# Side-chain edits in a minibinder against ketosteroid isomerase

Target, bacterial ketosteroid isomerase: MSEMEMLIDRFYLAFAARDAGAMATCYHQDVHFRDEVFDLKGAEASGMWRMLCAKGKDMRIQHSDIHTEGDVVHAHWEAHYTFGATGRHVHNIIEATFRFSDGKIIEHTDQFDFHNWSKQALGTTGLLLGWTPYLRSKVQSKAAAQLKAYLNKNQ

Starting minibinder, 77 residues: SVFEELMFLLEGVRELIRALPGYSPEQRKEHREKMRAVLDKVEEMVYYYADDDGRLTQEQKKLLKKKVKALREKIPQ

The two are predicted to dock like this:
Amino acid sequence: MSEMEMLIDRFYLAFAARDAGAMATCYHQDVHFRDEVFDLKGAEASGMWRMLCAKGKDMRIQHSDIHTEGDVVHAHWEAHYTFGATGRHVHNIIEATFRFSDGKIIEHTDQFDFHNWSKQALGTTGLLLGWTPYLRSKVQSKAAAQLKAYLNKNQ
Amino acid sequence: SVFEELMFLLEGVRELIRALPGYSPEQRKEHREKMRAVLDKVEEMVYYYADDDGRLTQEQKKLLKKKVKALREKIPQ
């Protein structure tokens, strides 16, 4: 494994251990994180992982297939958890890409199937509306508000 | 609640009808079919929650049925 591939392995091992501090050490101060739900920069990105570690008491993750194409590191990871708002079990499957500056993650993009996630997390509502920008926008807004509240409480 | 979930589905259909002009003709056909499927499901759920179940009141069932009918009429050809 390359040095940057080992950094990504360390990032996911820290996440599995709910060690948000160790995860934050992998990020550049100017990191940009984006997935289907969040679009975050800097300390807000590390704050989101800290929130997930704090709230995800039954969360289990596995990662695999760390590999490099040019200056991008790719990884596969999966999460099993209970979605707090509905009590429903989620098995999410994510493809990640990472770019680096000064030996740290500066760009981090996660991709997953939003409709499939919403079916699991939201049930019938997700099944019927998860294909729509309407539901995606509602989920994004609620997630942003939850993160903002978390960060304000934990200053 | 069951009522709030069904109302949320109907609001989703209303917003999708509003958004239809922004799609291609092929996408509009597909989306209209999916909207009708949502409306069919809401009607099915109203039917399955009998009055003695207590999950939907008579008033709530009437409102849901009225909204489903109105939304079906608003889905363009």

The site on the target was largely hydrophobic, comprising the helical residues L122, T124, T125, L128, L129, P133, Y134, L135 and K138, plus W131 and T132 in a loop. The starting binder met it with F8, L9, E15 and L16 from helix 1, and H31, K34, V38 and K41 from helix 2.

All structures and binding outcomes here were computed, not measured. Each trial was made from, and compared with, the best design so far, called the template.

## Trial 1: F8Y

F8Y, in helix 1, was predicted to destabilize the complex severely. F8 had nestled among the target's T125, L129, Y134, L135 and K138, whereas the tyrosine variant could not be placed reliably. Tyrosine adds only a hydroxyl, so this mostly nonpolar pocket probably lacked room or a hydrogen-bond partner for it.

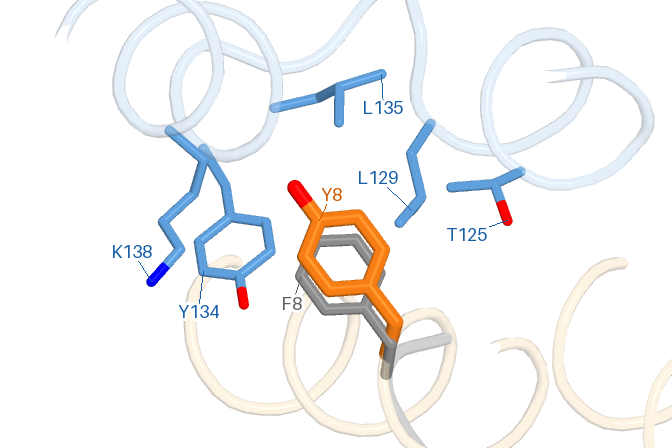
F8Y beside target T125, L129, Y134, L135 and K138, with the old side chain gray, the new one orange and target residues blue. Here and below, any dashes link polar atoms that lie close in one sampled model; a bond that most other predictions lack is treated as absent in the text.

## Trial 2: E15D

Shortening a helix 1 side chain with E15D lowered the predicted stability of the complex. E15 had rested against the target's Y134, and no dependable binding geometry emerged with aspartate. Aspartate holds its charge closer to the backbone and suits helices less well, either of which may have mattered.

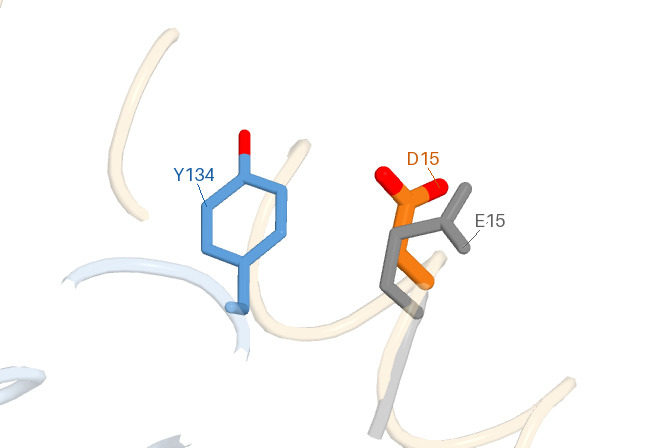
E15D next to target Y134.

## Trial 3: L9I

L9I, in helix 1, was predicted to stabilize the complex greatly, and the variant became the template. Isoleucine kept leucine's contacts with the target's T125, L128 and L129 and also reached T124. Elsewhere, binder E5 gained a hydrogen bond to the backbone of target T125, and binder M45 met target T124. The two side chains are the same size, but isoleucine branches nearer the backbone, a shape that may have seated the binder better.

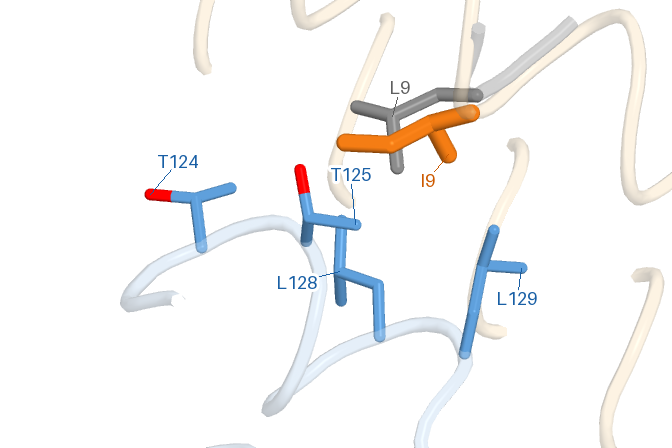
L9I with target T124, T125, L128 and L129.

## Trial 4: R28Q

The modelled complex was stabilized by R28Q, in helix 2, and the edit was carried forward. Neither arginine nor glutamine made lasting contact with the target, so the contacts do not explain the gain.

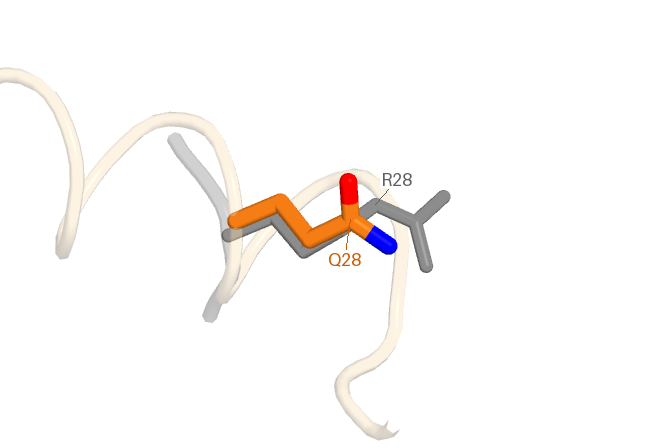
R28Q, with no target residue near enough to draw.

## Trial 5: I9L

Restoring leucine with I9L was predicted to destabilize the complex strongly. Position 9 lost the target's T124, and binder E5 lost its hydrogen bond to the T125 backbone. A contact gained between binder F8 and target K138 did not compensate. The reversal supported the idea that isoleucine helped position E5.

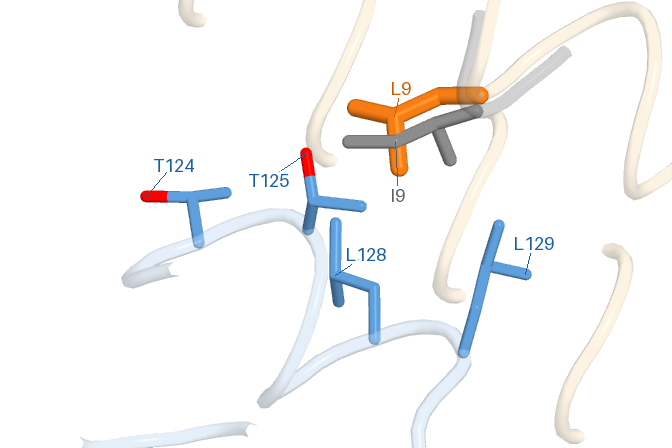
I9L among target T124, T125, L128 and L129.

## Trial 6: E5R

A large predicted destabilization followed E5R, a charge reversal in helix 1. Glutamate had hydrogen-bonded to both the backbone and the side chain of the target's T125, while arginine only grazed that residue. A carboxylate accepts hydrogen bonds and arginine's side chain donates them, so this spot likely needed an acceptor.

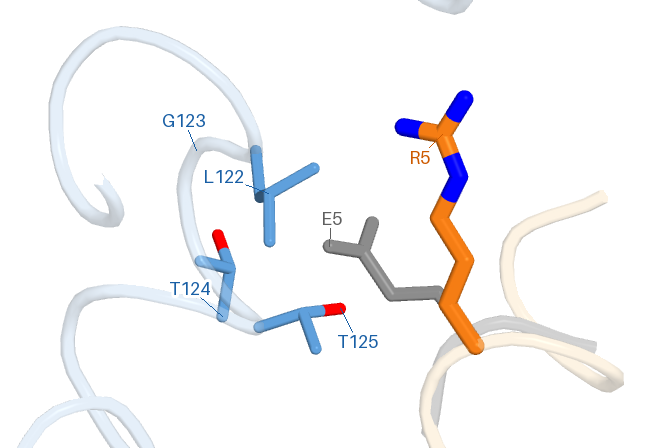
E5R near target L122, G123, T124 and T125.

## Trial 7: E15S, L16V, D52E and P76A

Together, E15S, L16V, D52E and P76A were predicted to stabilize the complex, and all four entered the template. On helix 1, the smaller side chains kept their predecessors' partners: S15 lay against the target's Y134, and V16 against its W131 and T132. Positions 52 (helix 2) and 76 (helix 3) had no persistent target contact before or after.

Binder E11 picked up target Y134 and binder M35 picked up target W131, while I9 let go of target T124. Trimming helix 1 may have let its neighbours settle closer, but no single edit could be credited.

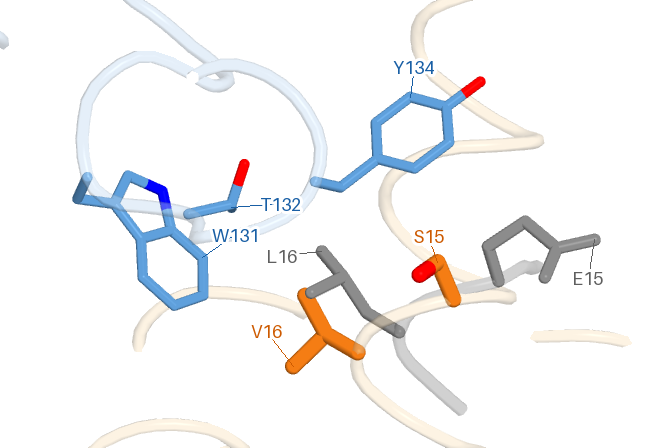
L16V and E15S with target W131, T132 and Y134.

## Trial 8: E11M

E11M, in helix 1, left predicted stability about the same and was not kept. Glutamate had leaned on the target's Y134, which methionine hardly reached, suggesting that this contact contributed little.

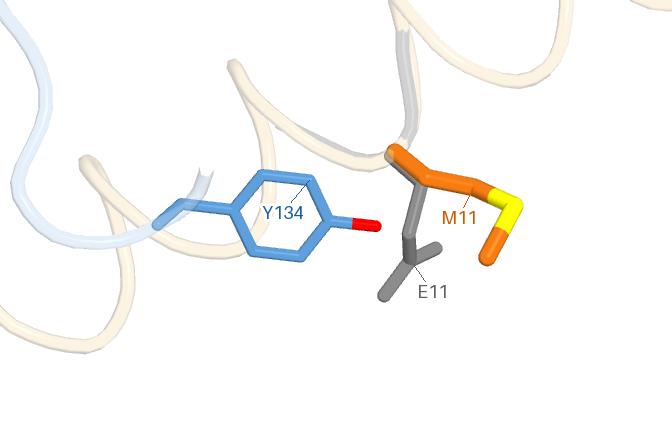
E11M beside target Y134.

## Trial 9: E11D

With E11D, the complex was predicted to be about as stable as before, so the template stayed. The shorter acid only brushed the target's Y134. Since two quite different replacements loosened this contact at no evident cost, position 11 seemed tolerant.

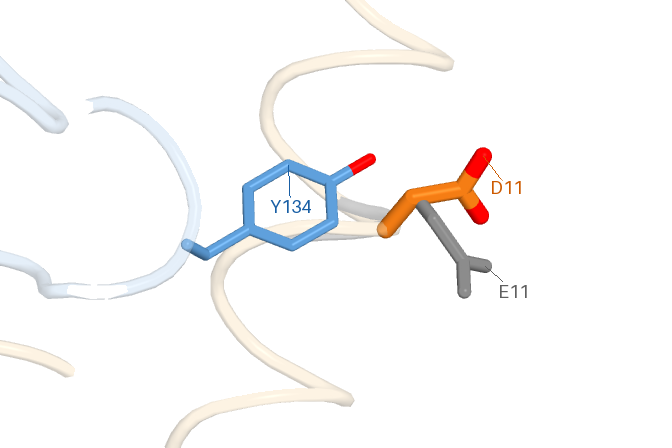
E11D beside target Y134.

## Trial 10: K34M

The helix 2 edit K34M was predicted to destabilize the complex. Both side chains lay against the target's W131, so the contacts alone gave no reason. Methionine resembles lysine's hydrocarbon stem without the charged tip, which may have interacted favorably with the tryptophan ring or with solvent.

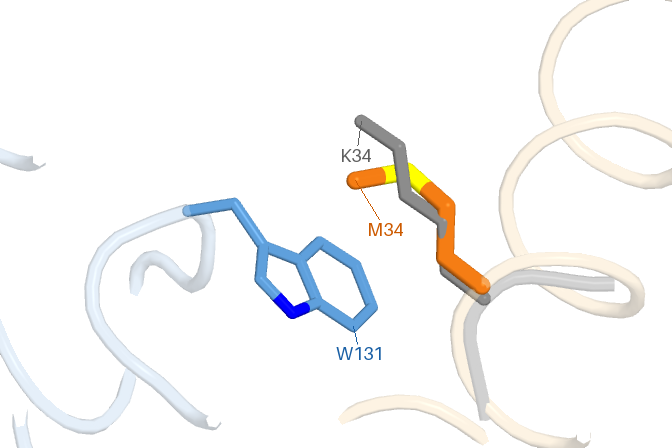
K34M against target W131.

## Trial 11: V13F

V13F, in helix 1, sharply destabilized the modelled complex. Valine had only skimmed the target's L129, whereas phenylalanine pressed on L129 and W131, and binder E11 lost target Y134. The bulky ring may have wedged into a space that already fitted, in which case the added contact came at the expense of the surrounding packing.

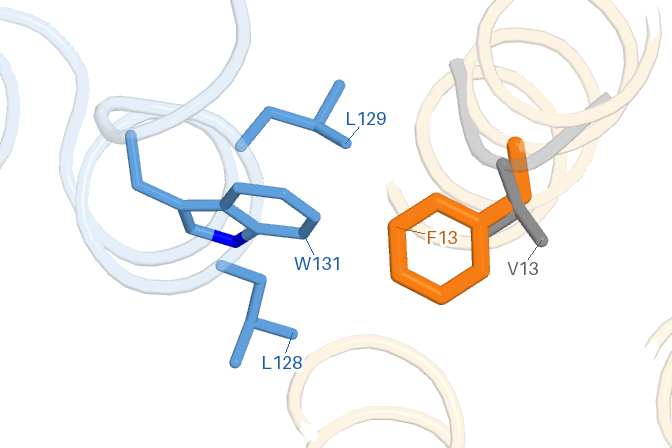
V13F with target L128, L129 and W131.

## Trial 12: S15L

Predicted stability fell with S15L. Leucine contacted the target's Y134 as serine had, but binder E11 no longer did. Loosening that E11 contact had cost little in trials 8 and 9, so crowding by the branched leucine near Y134 seemed the likelier cause.

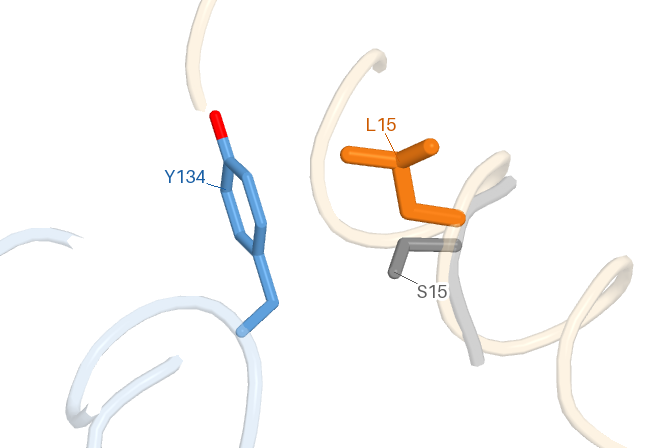
S15L next to target Y134.

## Trial 13: I9Y, E11V, K34F and V38F

The combination of I9Y, E11V, K34F and V38F was predicted to destabilize the complex greatly. In the template, I9 had contacted the target's T125, L128 and L129, E11 its Y134, K34 its W131 and V38 its L128. The variant yielded no trustworthy arrangement on the target. Three new aromatic rings plausibly overfilled the interface, though their effects could not be separated.

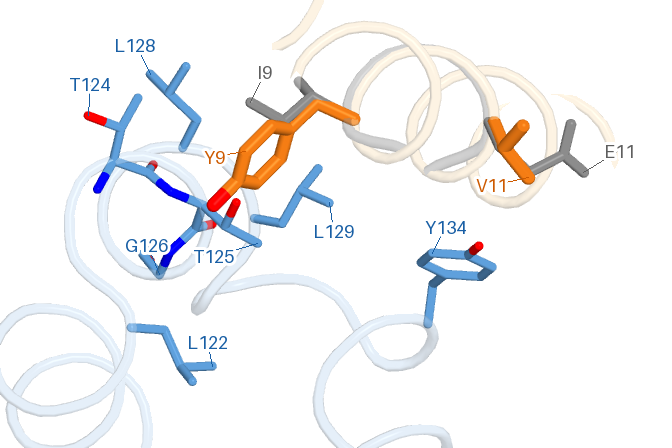
I9Y and E11V laid onto the template's pose, near target T124, T125, L128, L129 and Y134.

## Trial 14: E26A, R32K, V38T and K62A

Making E26A, R32K, V38T and K62A at once destabilized the computed complex. Positions 26 and 32 (helix 2) and 62 (helix 3) had no sustained target contact in either design. T38, in helix 2, kept valine's packing against the target's L128 and added a hydrogen bond to its backbone. That bond may not have repaid the cost of burying a hydroxyl, or the other edits may have unsettled the binder itself.

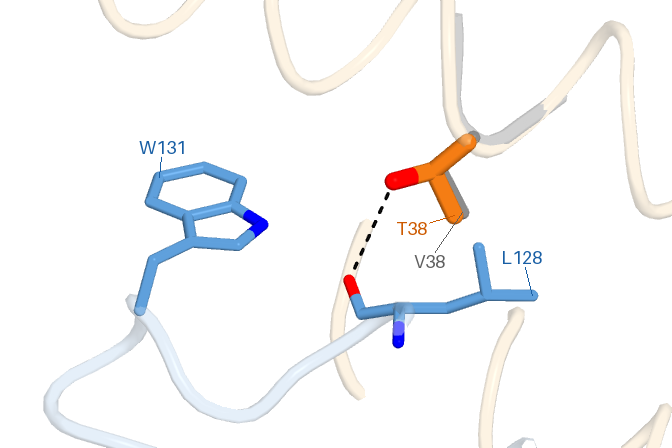
V38T with target L128 and W131.

## Trial 15: F8L

F8L was predicted to destabilize the complex. Leucine retained the target's Y134 and K138 but lost T125, L129 and L135, apparently leaving the pocket underfilled. Taken with F8Y, this pointed to a space closely matched to a plain phenyl ring.

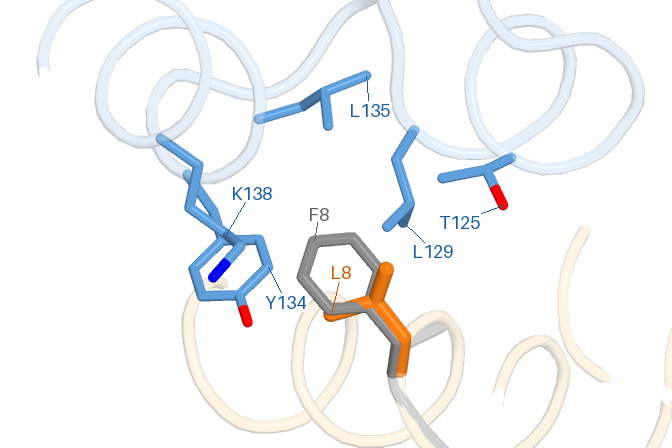
F8L among target T125, L129, Y134, L135 and K138.

## Trial 16: G12Y, V13M, S15D and K34E

A steep drop in predicted stability came with G12Y, V13M, S15D and K34E. On helix 1, G12 had lain just within reach of the target's L129 and Y134, and V13 of L129, while S15 rested on Y134. Binder K34 had met target W131. The variant could not be positioned with any certainty. Added bulk at 12 and 13 and new negative charges beside aromatic rings were all plausible causes, but none was isolated.

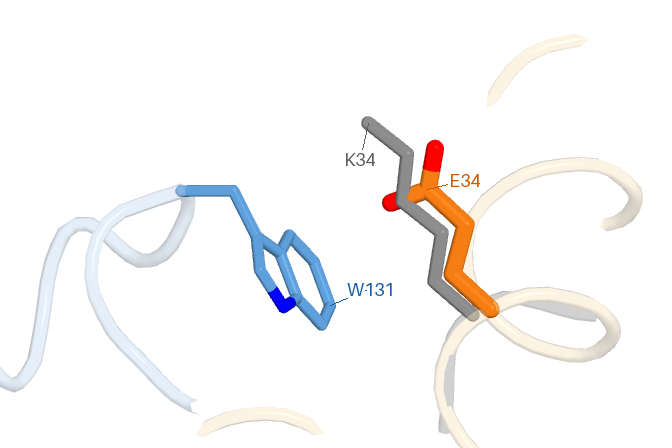
K34E laid onto the template's pose, beside target W131.

## Trial 17: K34R

K34R was predicted neither to stabilize nor to destabilize the complex appreciably, and the template kept lysine. Arginine lay against the target's W131 just as lysine had. Since methionine had fared worse, the shared positive charge probably mattered, perhaps through a cation–π interaction with the ring.

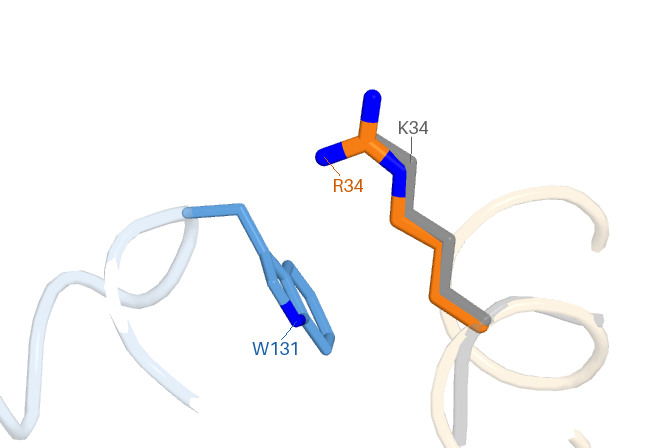
K34R against target W131.

## The final design and what this target wants

The best design overall came from trial 7: SVFEELMFILEGVRSVIRALPGYSPEQQKEHREKMRAVLDKVEEMVYYYADEDGRLTQEQKKLLKKKVKALREKIAQ

It carried L9I, E15S, L16V, R28Q, D52E and P76A. Its interface was modelled with confidence, and its complex was predicted to be far more stable than the starting one.

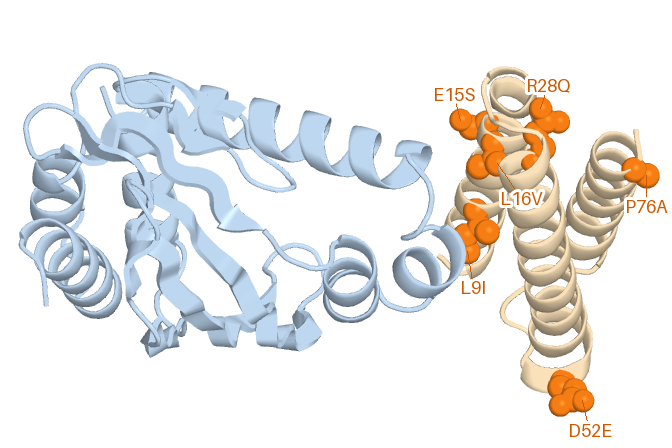
The whole final complex, with the target pale blue, the binder pale orange and side chains that differ from the start as orange spheres.

The predictions favored a closely fitted helix 1, with glutamate at 5 to hydrogen-bond to the target's T125, phenylalanine at 8 to fill the pocket around its L129, Y134 and L135, and isoleucine at 9 against its T125, L128 and L129. Compact residues were preferred at 12, 13, 15 and 16, although the evidence for 12 and 16 came only from combined edits. Position 11 tolerated both single replacements.

On helix 2, the predictions favored a long, positively charged side chain at 34 against the target's W131, which binder H31 and M35 also contacted. Binder V38 and K41 covered target L128, and M45 met target T124, but none of these was edited alone.

The changes to avoid, by these predictions, were arginine at 5, tyrosine or leucine at 8, leucine at 9, an aromatic ring at 13, aspartate or leucine at 15, and loss of the positive charge at 34. Although the site was hydrophobic, the models rewarded matching shape and well-placed polar groups over extra hydrophobic bulk.